The target is a helix-turn-helix domain-containing protein from Bacillus.

Target sequence: MGKQFEELAKEALQRKKYAMERDNGLSGNAPIPHDLWRRLIPIAREYEKGNVAIAQLYTYLLAYVNGRSDNDRYMSAFPSTDKIAEETGIGRNRIARLANVLEAVGLLETAYDYTLSRRNKLYYPQYYSELSEGEIRRRLDDLYGQSP

Starting antibody Fv, numbered sequentially along each chain: VH: DVQLQESGPSLVKPSQTLSLTCSVTGDSIAYSAWSWIRKFPGNRLEYMGYVDPEGVTFYNPSLKSRISITRDTSKNQYYLDLNSVTTEDTATYYCANGRLYYWGQGTLVTVSA VL: DIVLTQSPATLSVTPGNSVSLSCRASQSILPNLHWYQQKSHESPRLLIKFAAKLESGIPSRFSGSGSGTDFTLSINSVETEDFGMYFCQQGISLPYTFGGGTKLEIK

Modelled complex:
Amino acid sequence: MGKQFEELAKEALQRKKYAMERDNGLSGNAPIPHDLWRRLIPIAREYEKGNVAIAQLYTYLLAYVNGRSDNDRYMSAFPSTDKIAEETGIGRNRIARLANVLEAVGLLETAYDYTLSRRNKLYYPQYYSELSEGEIRRRLDDLYGQSP
Amino acid sequence: DVQLQESGPSLVKPSQTLSLTCSVTGDSIAYSAWSWIRKFPGNRLEYMGYVDPEGVTFYNPSLKSRISITRDTSKNQYYLDLNSVTTEDTATYYCANGRLYYWGQGTLVTVSA
Amino acid sequence: DIVLTQSPATLSVTPGNSVSLSCRASQSILPNLHWYQQKSHESPRLLIKFAAKLESGIPSRFSGSGSGTDFTLSINSVETEDFGMYFCQQGISLPYTFGGGTKLEIK
Repeated sequence: MGKQFEELAKEALQRKKYAMERDNGLSGNAPIPHDLWRRLIPIAREYEKGNVAIAQLYTYLLAYVNGRSDNDRYMSAFPSTDKIAEETGIGRNRIARLANVLEAVGLLETAYDYTLSRRNKLYYPQYYSELSEGEIRRRLDDLYGQSP
Repeated sequence: DVQLQESGPSLVKPSQTLSLTCSVTGDSIAYSAWSWIRKFPGNRLEYMGYVDPEGVTFYNPSLKSRISITRDTSKNQYYLDLNSVTTEDTATYYCANGRLYYWGQGTLVTVSA
Repeated sequence: DIVLTQSPATLSVTPGNSVSLSCRASQSILPNLHWYQQKSHESPRLLIKFAAKLESGIPSRFSGSGSGTDFTLSINSVETEDFGMYFCQQGISLPYTFGGGTKLEIK
């Protein structure tokens, strides 16, 4: 009886190990920080309950990072706003706000590629937030124009 | 605010292990990556490595497996061990967050007989 | 490893004048270039992320430009507190690497 559960647990561990070792390119996996759900989303939702949708945008951007075979440093993703809206179902009006919230909680950096005739937006999803809670709240206060 | 403070010996003899502690206050170390960097005399900076929230490490190949970075989330500390040091390891050692946005004060470690 | 070459090694400037510091990468790093200031007996301070994004709390006289391989840090109207070392760092590939630094000193 206890041995049956031990064998099931052993099998689950082997499946996890296999998935994590196979491929981190287009068919691979991207880790999701525990912090996203345990701390960052709760803080962001103090300002606006719909901020739970940063999980959708964040995971979408992770899947669009080219060169997923790089170590733990993400390369840029650059889908257009129209493509993000089409593929996620997030309304166009909300994408910029949600990206700003992701940036404020430390899971996204954005930049522009000035080598093109038009400035293209680059998204750099971060593997971890490297901001303190105080800095996160200060950035969210600035974004919303007040504390929650 | 998060503050990082390095601690450890300022003098280490050749062939010994250099062991440093970074004490982090103002936030938990459990949810992000944490780095060590050193600055040699002459102002050359070298990234040494990190430990991530899952305990997975990256080490600069230049350190040839002499390096170990570990953490203790219950103490909110992470550590550097550098084995078999020589005088070439004399440097100021810094702890920092994973992306190097904020750094500790730094501690000078001299390797001398 | 990606090599970052900073020039000049030393810049002497009278306060109130403007300067530009150069960082060149051995391969394209797009905008993944960050700038730090380090004053004597202090830790490095982040000035600019991703070539041009000014870090919160950094004076607006600092700016950055460039992409690909050639990057510039500009200081408009240098103030006395700006003297010290400046480093560039690439953040695209492990191990992260730093430039050799530019010392900004009073003329």

All structures and binding effects here are model predictions, and none is an experimental finding.

Round 1. VH A33, in CDR-H1, packs against target Y128. What is the binding outcome of VH A33P?

Prediction: An improvement, and this becomes the running best. Proline keeps the Y128 contact, while VH E54 gains a salt bridge to target K16 and VH Y102 a hydrogen bond to the backbone of target S132. Proline restricts the backbone, so it may hold the loop in a shape that suits this surface.

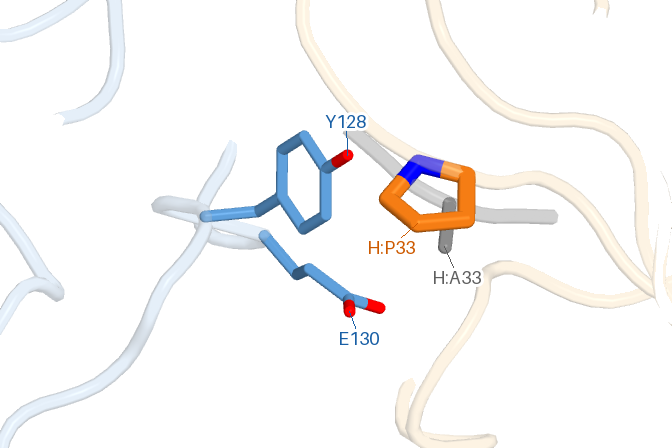
VH A33P near target Y128 and E130, with the old side chain in gray, the new one in orange and target residues in blue. In every panel, a dashed line is a polar contact in that particular model; the text follows the consensus of the predictions, so the two can differ.

Round 2. VH R99, in CDR-H3, lies against target Q126 and E130, hydrogen bonding to Q126 and forming a salt bridge and a backbone hydrogen bond with E130. What does VH R99N do to affinity?

Prediction: It reduces it, so R99 stays. Asparagine keeps the backbone bond and packing at E130 but loses Q126 and the salt bridge. The bonds gained in round 1 also disappear. Arginine's reach and positive charge probably both matter here.

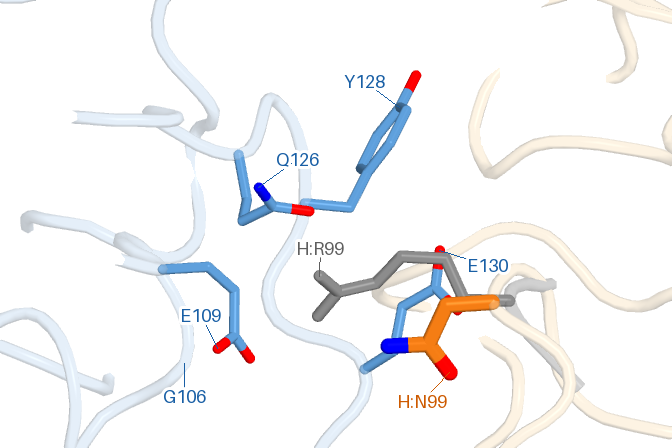
VH R99N with target Q126, Y128 and E130.

Round 3. VL F50, in CDR-L2, rests on target E109 and Y124. Is VL F50H beneficial for engaging the target?

Prediction: No, it is detrimental, and F50 is retained. Histidine touches E109 and A111 but no longer Y124, and the distant bridge from VH E54 to target K16 is lost. A smaller, more polar ring probably covers these target strands less well.

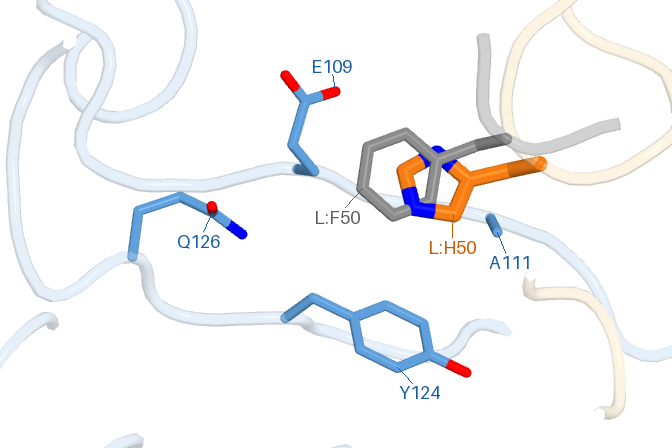
VL F50H with target E109, A111 and Y124.

Round 4. VH Y31, in CDR-H1, sits against D35 and R39 on a target helix. How does binding fare with VH Y31W?

Prediction: It weakens, and the mutation is dropped. Tryptophan keeps those contacts and adds target R38, but VH R99 loses its salt bridge to E130 and its packing on Q126, and VH Y101 its hydrogen bond to target E109. The larger ring may shift the antibody enough to disturb CDR-H3.

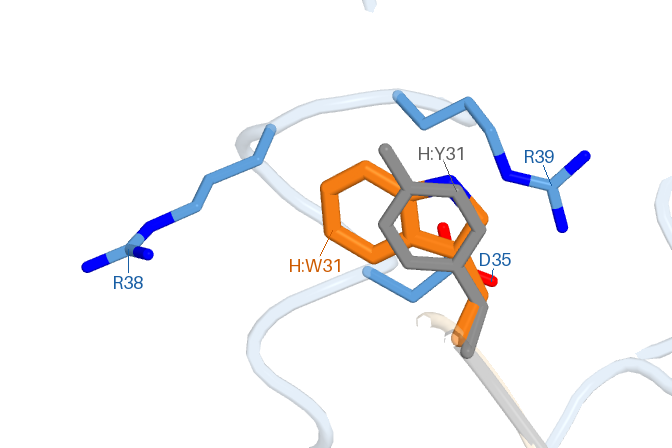
VH Y31W with target D35, R38 and R39.

Round 5. The running best still has VH Y31 against target D35 and R39. What happens to affinity with VH Y31S?

Prediction: It is left about the same, and serine is not adopted. The short side chain leaves the helix and only grazes target Y128. VH R99 loses its salt bridge, while VH Y102 gains packing on target L131. Either such changes offset each other or the tyrosine ring contributes little.

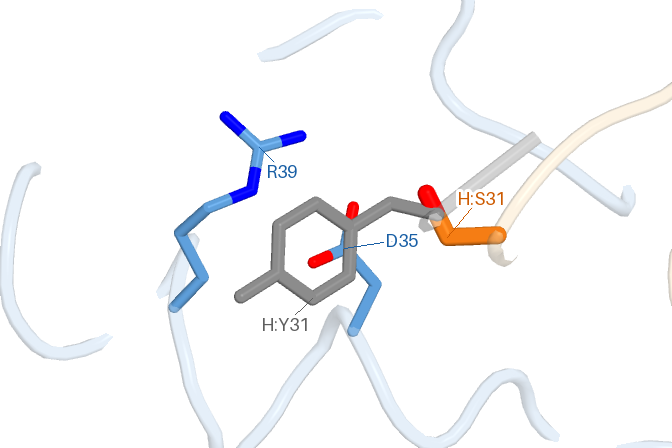
VH Y31S with target D35 and R39.

Round 6. Can VH Y31R, which also replaces the tyrosine beside target D35 and R39, be regarded as beneficial?

Prediction: Yes, and it joins VH A33P in the running best. The local contacts do not explain this, since arginine packs against target R39, a like charge. Elsewhere, VL E55 gains a salt bridge to target R139 and VL S67 meets target Y114, while VH E54 loses its bridge to K16. The benefit may come from a small change in how the whole antibody sits.

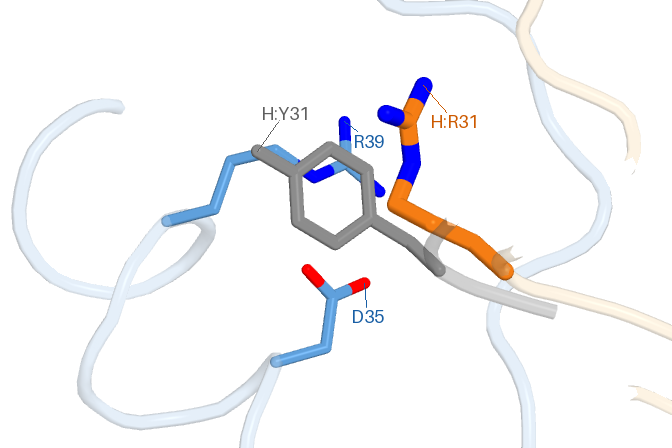
VH Y31R with target D35 and R39.

Round 7. VL L30, in CDR-L1, only brushes target Y74 and D113. What is the outcome of VL L30G for binding?

Prediction: An improvement, which is carried into the running best. Glycine makes only faint contact with target D72 and D113, so no new interaction accounts for the gain. Removing a poorly buried leucine near acidic residues, or giving the backbone more freedom, may help the loop settle.

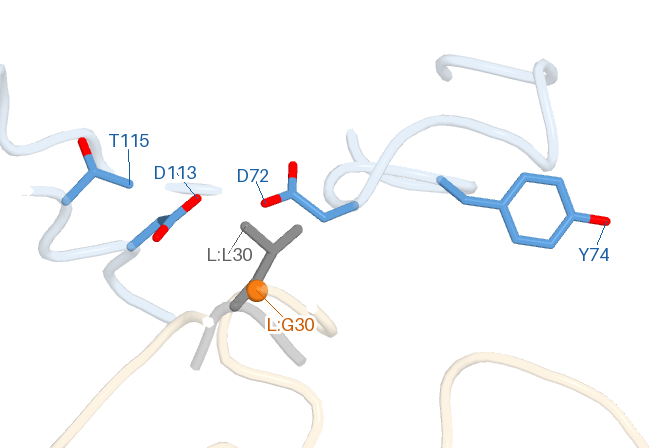
VL L30G with target D72, Y74 and D113.

Round 8. VL L94, in CDR-L3, has no lasting contact with the target. What does VL L94K do to affinity?

Prediction: It leaves it much as it was, and L94 stays. Lysine finds no steady partner either, which probably explains why the charge makes little difference. Elsewhere, VH Y101 trades its hydrogen bond to target E109 for bonds to the backbone of E130 and L131.

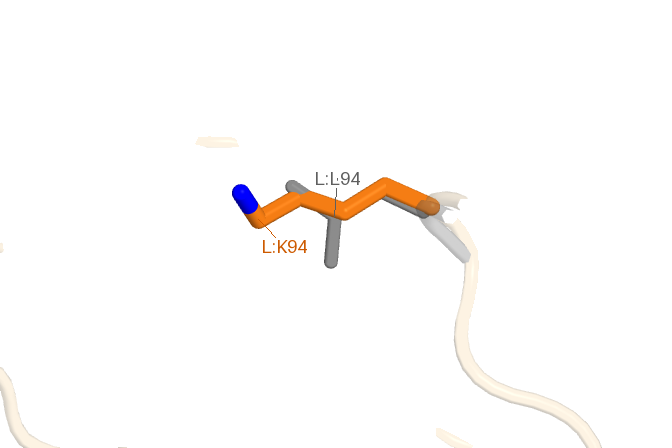
VL L94K, with no target residue close enough to be drawn.

Round 9. VH Y102, in CDR-H3, packs on target L131 and hydrogen bonds to the backbone of S132. Does VH Y102H help engage the target?

Prediction: No, it is inconsequential and is not kept. Histidine gives up those contacts and hydrogen bonds to target E135 instead, while VH D27 replaces VH V2 against S132. This looks like an even exchange.

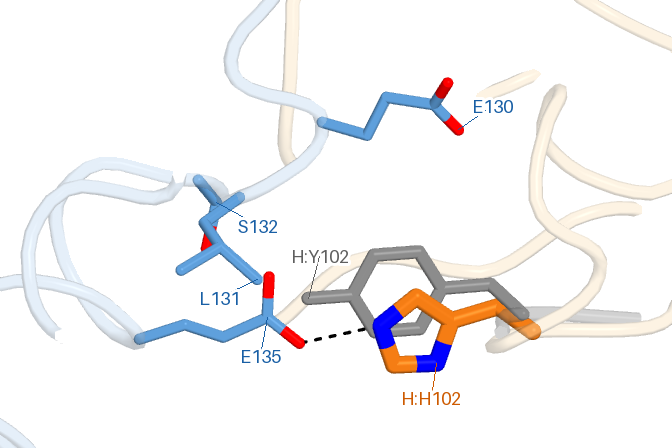
VH Y102H with target L131, S132 and E135.

Round 10. VL I92, in CDR-L3, lies against D72 and Y74 in a target loop. How does binding respond to VL I92P?

Prediction: With no meaningful shift, so the running best stands. Proline keeps Y74 and exchanges D72 for M75. VH R31 also gains a salt bridge to target D35, and VH D1 a hydrogen bond to S132, a reminder that extra modelled bonds need not bring a net gain.

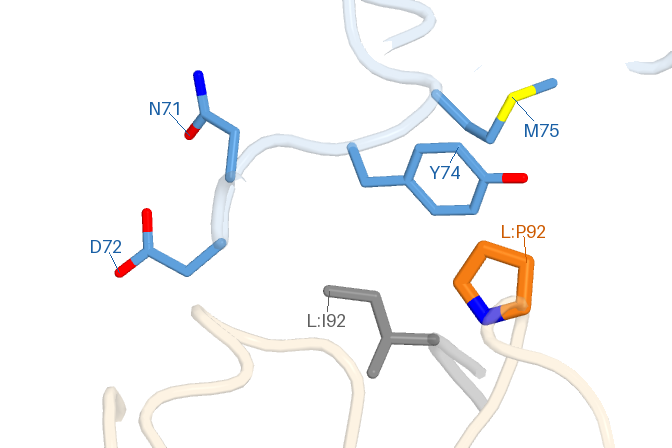
VL I92P with target D72, Y74 and M75.

Round 11. VH G26, in CDR-H1, makes glancing contact with target S132. What effect does VH G26S have on affinity?

Prediction: Essentially none, and glycine remains. Serine has no steady contact with the target, suggesting that this position is too peripheral for a small side chain to matter.

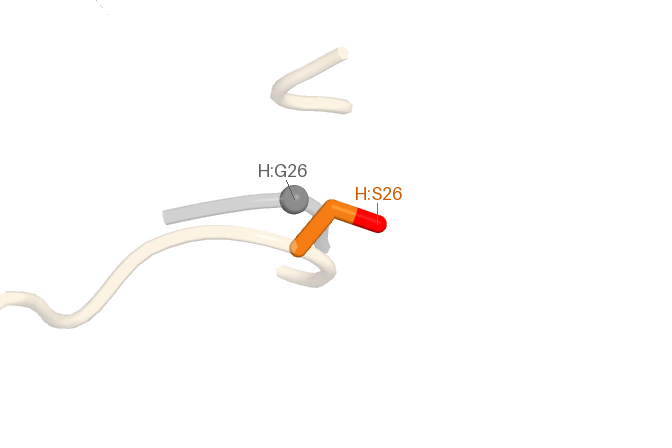
VH G26S, with no target residue near enough to be shown.

Round 12. In the running best, VL F50 covers target E109, A111 and Y124. Is VL F50Y an advantage for binding?

Prediction: No, it makes little difference, and F50 stays. Tyrosine packs on the same residues, and its hydroxyl adds no hydrogen bond to the target. Together with the histidine result, this suggests that the six-membered aromatic ring is what counts.

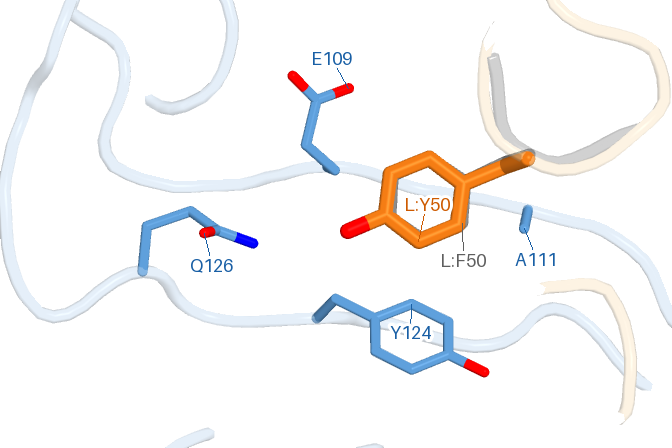
VL F50Y with target E109, A111 and Y124.

Round 13. VH Y102 still contacts target L131 and the S132 backbone. What is the binding outcome of VH Y102S?

Prediction: No meaningful shift, and the mutation is set aside. Serine makes no lasting target contact, and VH D27 again takes over from VH V2 at S132. Since histidine and serine are both tolerated, the tyrosine's contacts appear dispensable.

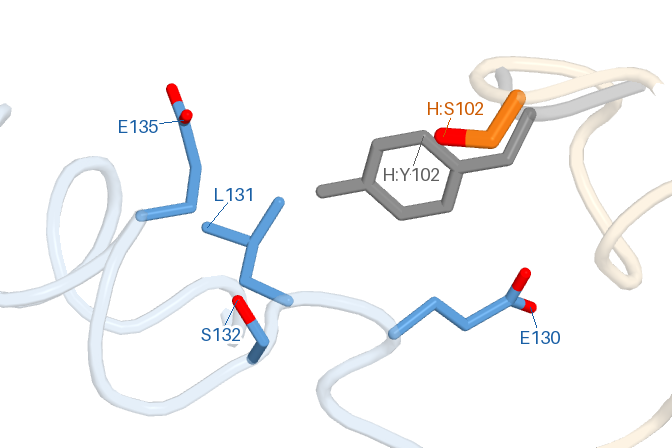
VH Y102S with target L131, S132 and E135.

Round 14. VH R31 packs against target R39, close to its positive charge. With VL L30G now present, what does the reversion VH R31Y do to affinity?

Prediction: It reduces it, so arginine stays. Tyrosine does not recover its earlier helix contacts and only skims target Y128, and neighbouring VH S32 loses its packing on target E130. This agrees with round 6, though the reason for arginine's advantage remains uncertain.

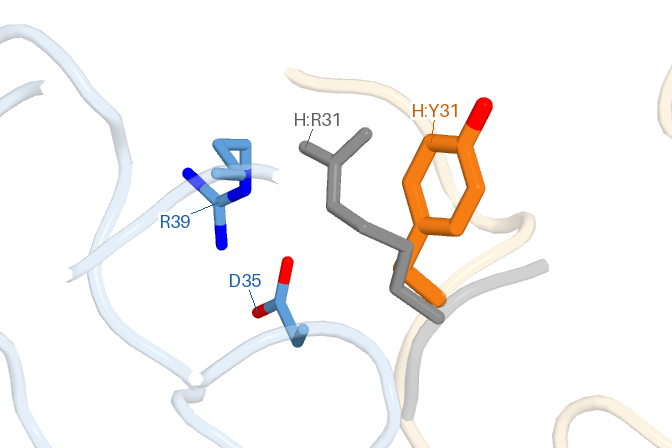
VH R31Y with target D35 and R39.

Round 15. VH Y101, in CDR-H3, hydrogen bonds to target E109 and packs on L131. Can VH Y101R be counted as beneficial?

Prediction: No, it is about neutral, and Y101 is retained. Arginine keeps L131 and forms a salt bridge with target E135, but loses the E109 bond and approaches the positive R139. The gain and the costs plausibly cancel.

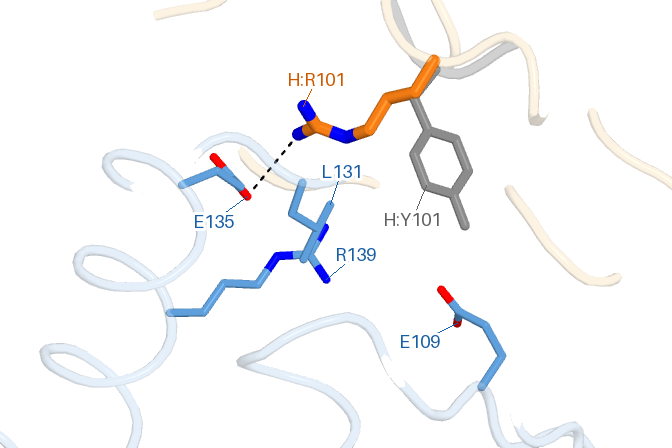
VH Y101R with target E109, L131, E135 and R139.

Round 16. VL I92 remains against target D72 and Y74. What does VL I92L mean for binding?

Prediction: No appreciable change, so isoleucine stays. Leucine keeps D72 but loses Y74. As with proline, the exact shape of the side chain seems to matter little here.

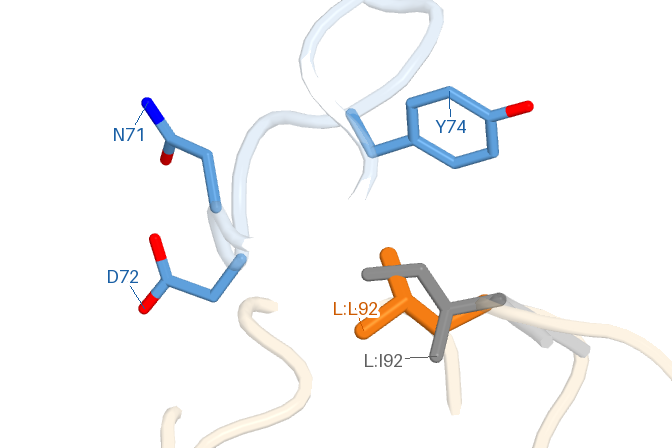
VL I92L with target D72 and Y74.

The overall best design carries VH Y31R/A33P and VL L30G. It is predicted to bind far better than the start, and its interface is modelled with confidence.

Final sequence: VH: DVQLQESGPSLVKPSQTLSLTCSVTGDSIARSPWSWIRKFPGNRLEYMGYVDPEGVTFYNPSLKSRISITRDTSKNQYYLDLNSVTTEDTATYYCANGRLYYWGQGTLVTVSA VL: DIVLTQSPATLSVTPGNSVSLSCRASQSIGPNLHWYQQKSHESPRLLIKFAAKLESGIPSRFSGSGSGTDFTLSINSVETEDFGMYFCQQGISLPYTFGGGTKLEIK

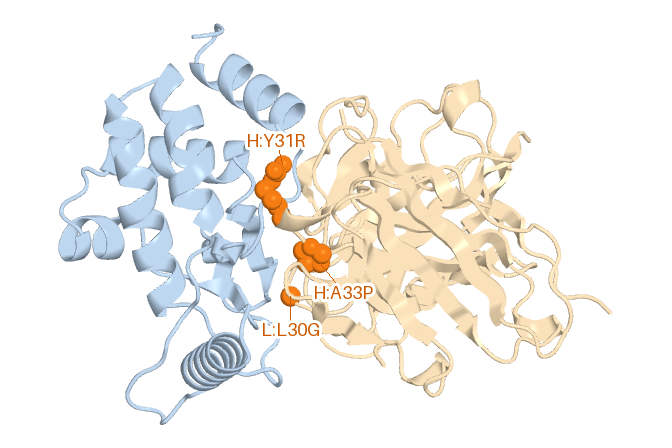
The whole final complex, with the target in pale blue, the antibody in pale orange and the side chains that differ from the start as orange spheres.

The predictions favor a binder that holds two neighbouring parts of this target. On the loop from Q126 to S132, they favor a long, positive side chain at VH 99 to reach Q126 and E130, and proline over alanine at VH 33 against Y128. On the strands bearing E109, A111 and Y124, they favor phenylalanine or tyrosine at VL 50. The modelled interface also uses hydrogen bonds from VH N97 and G98 to E130 and from VL N32 to Y124, with salt bridges from VL K49 to E109 and from VL K53 to E103 and E109, though these positions were never varied.

Around that core, the predictions favor arginine at VH 31 and glycine at VL 30, for reasons the contacts leave unclear. VH 26, 101 and 102 and VL 92 and 94 tolerate the substitutions tried without gaining from them. The choices predicted to weaken binding, and so best avoided, are asparagine at VH 99, histidine at VL 50, and tryptophan or a return to tyrosine at VH 31.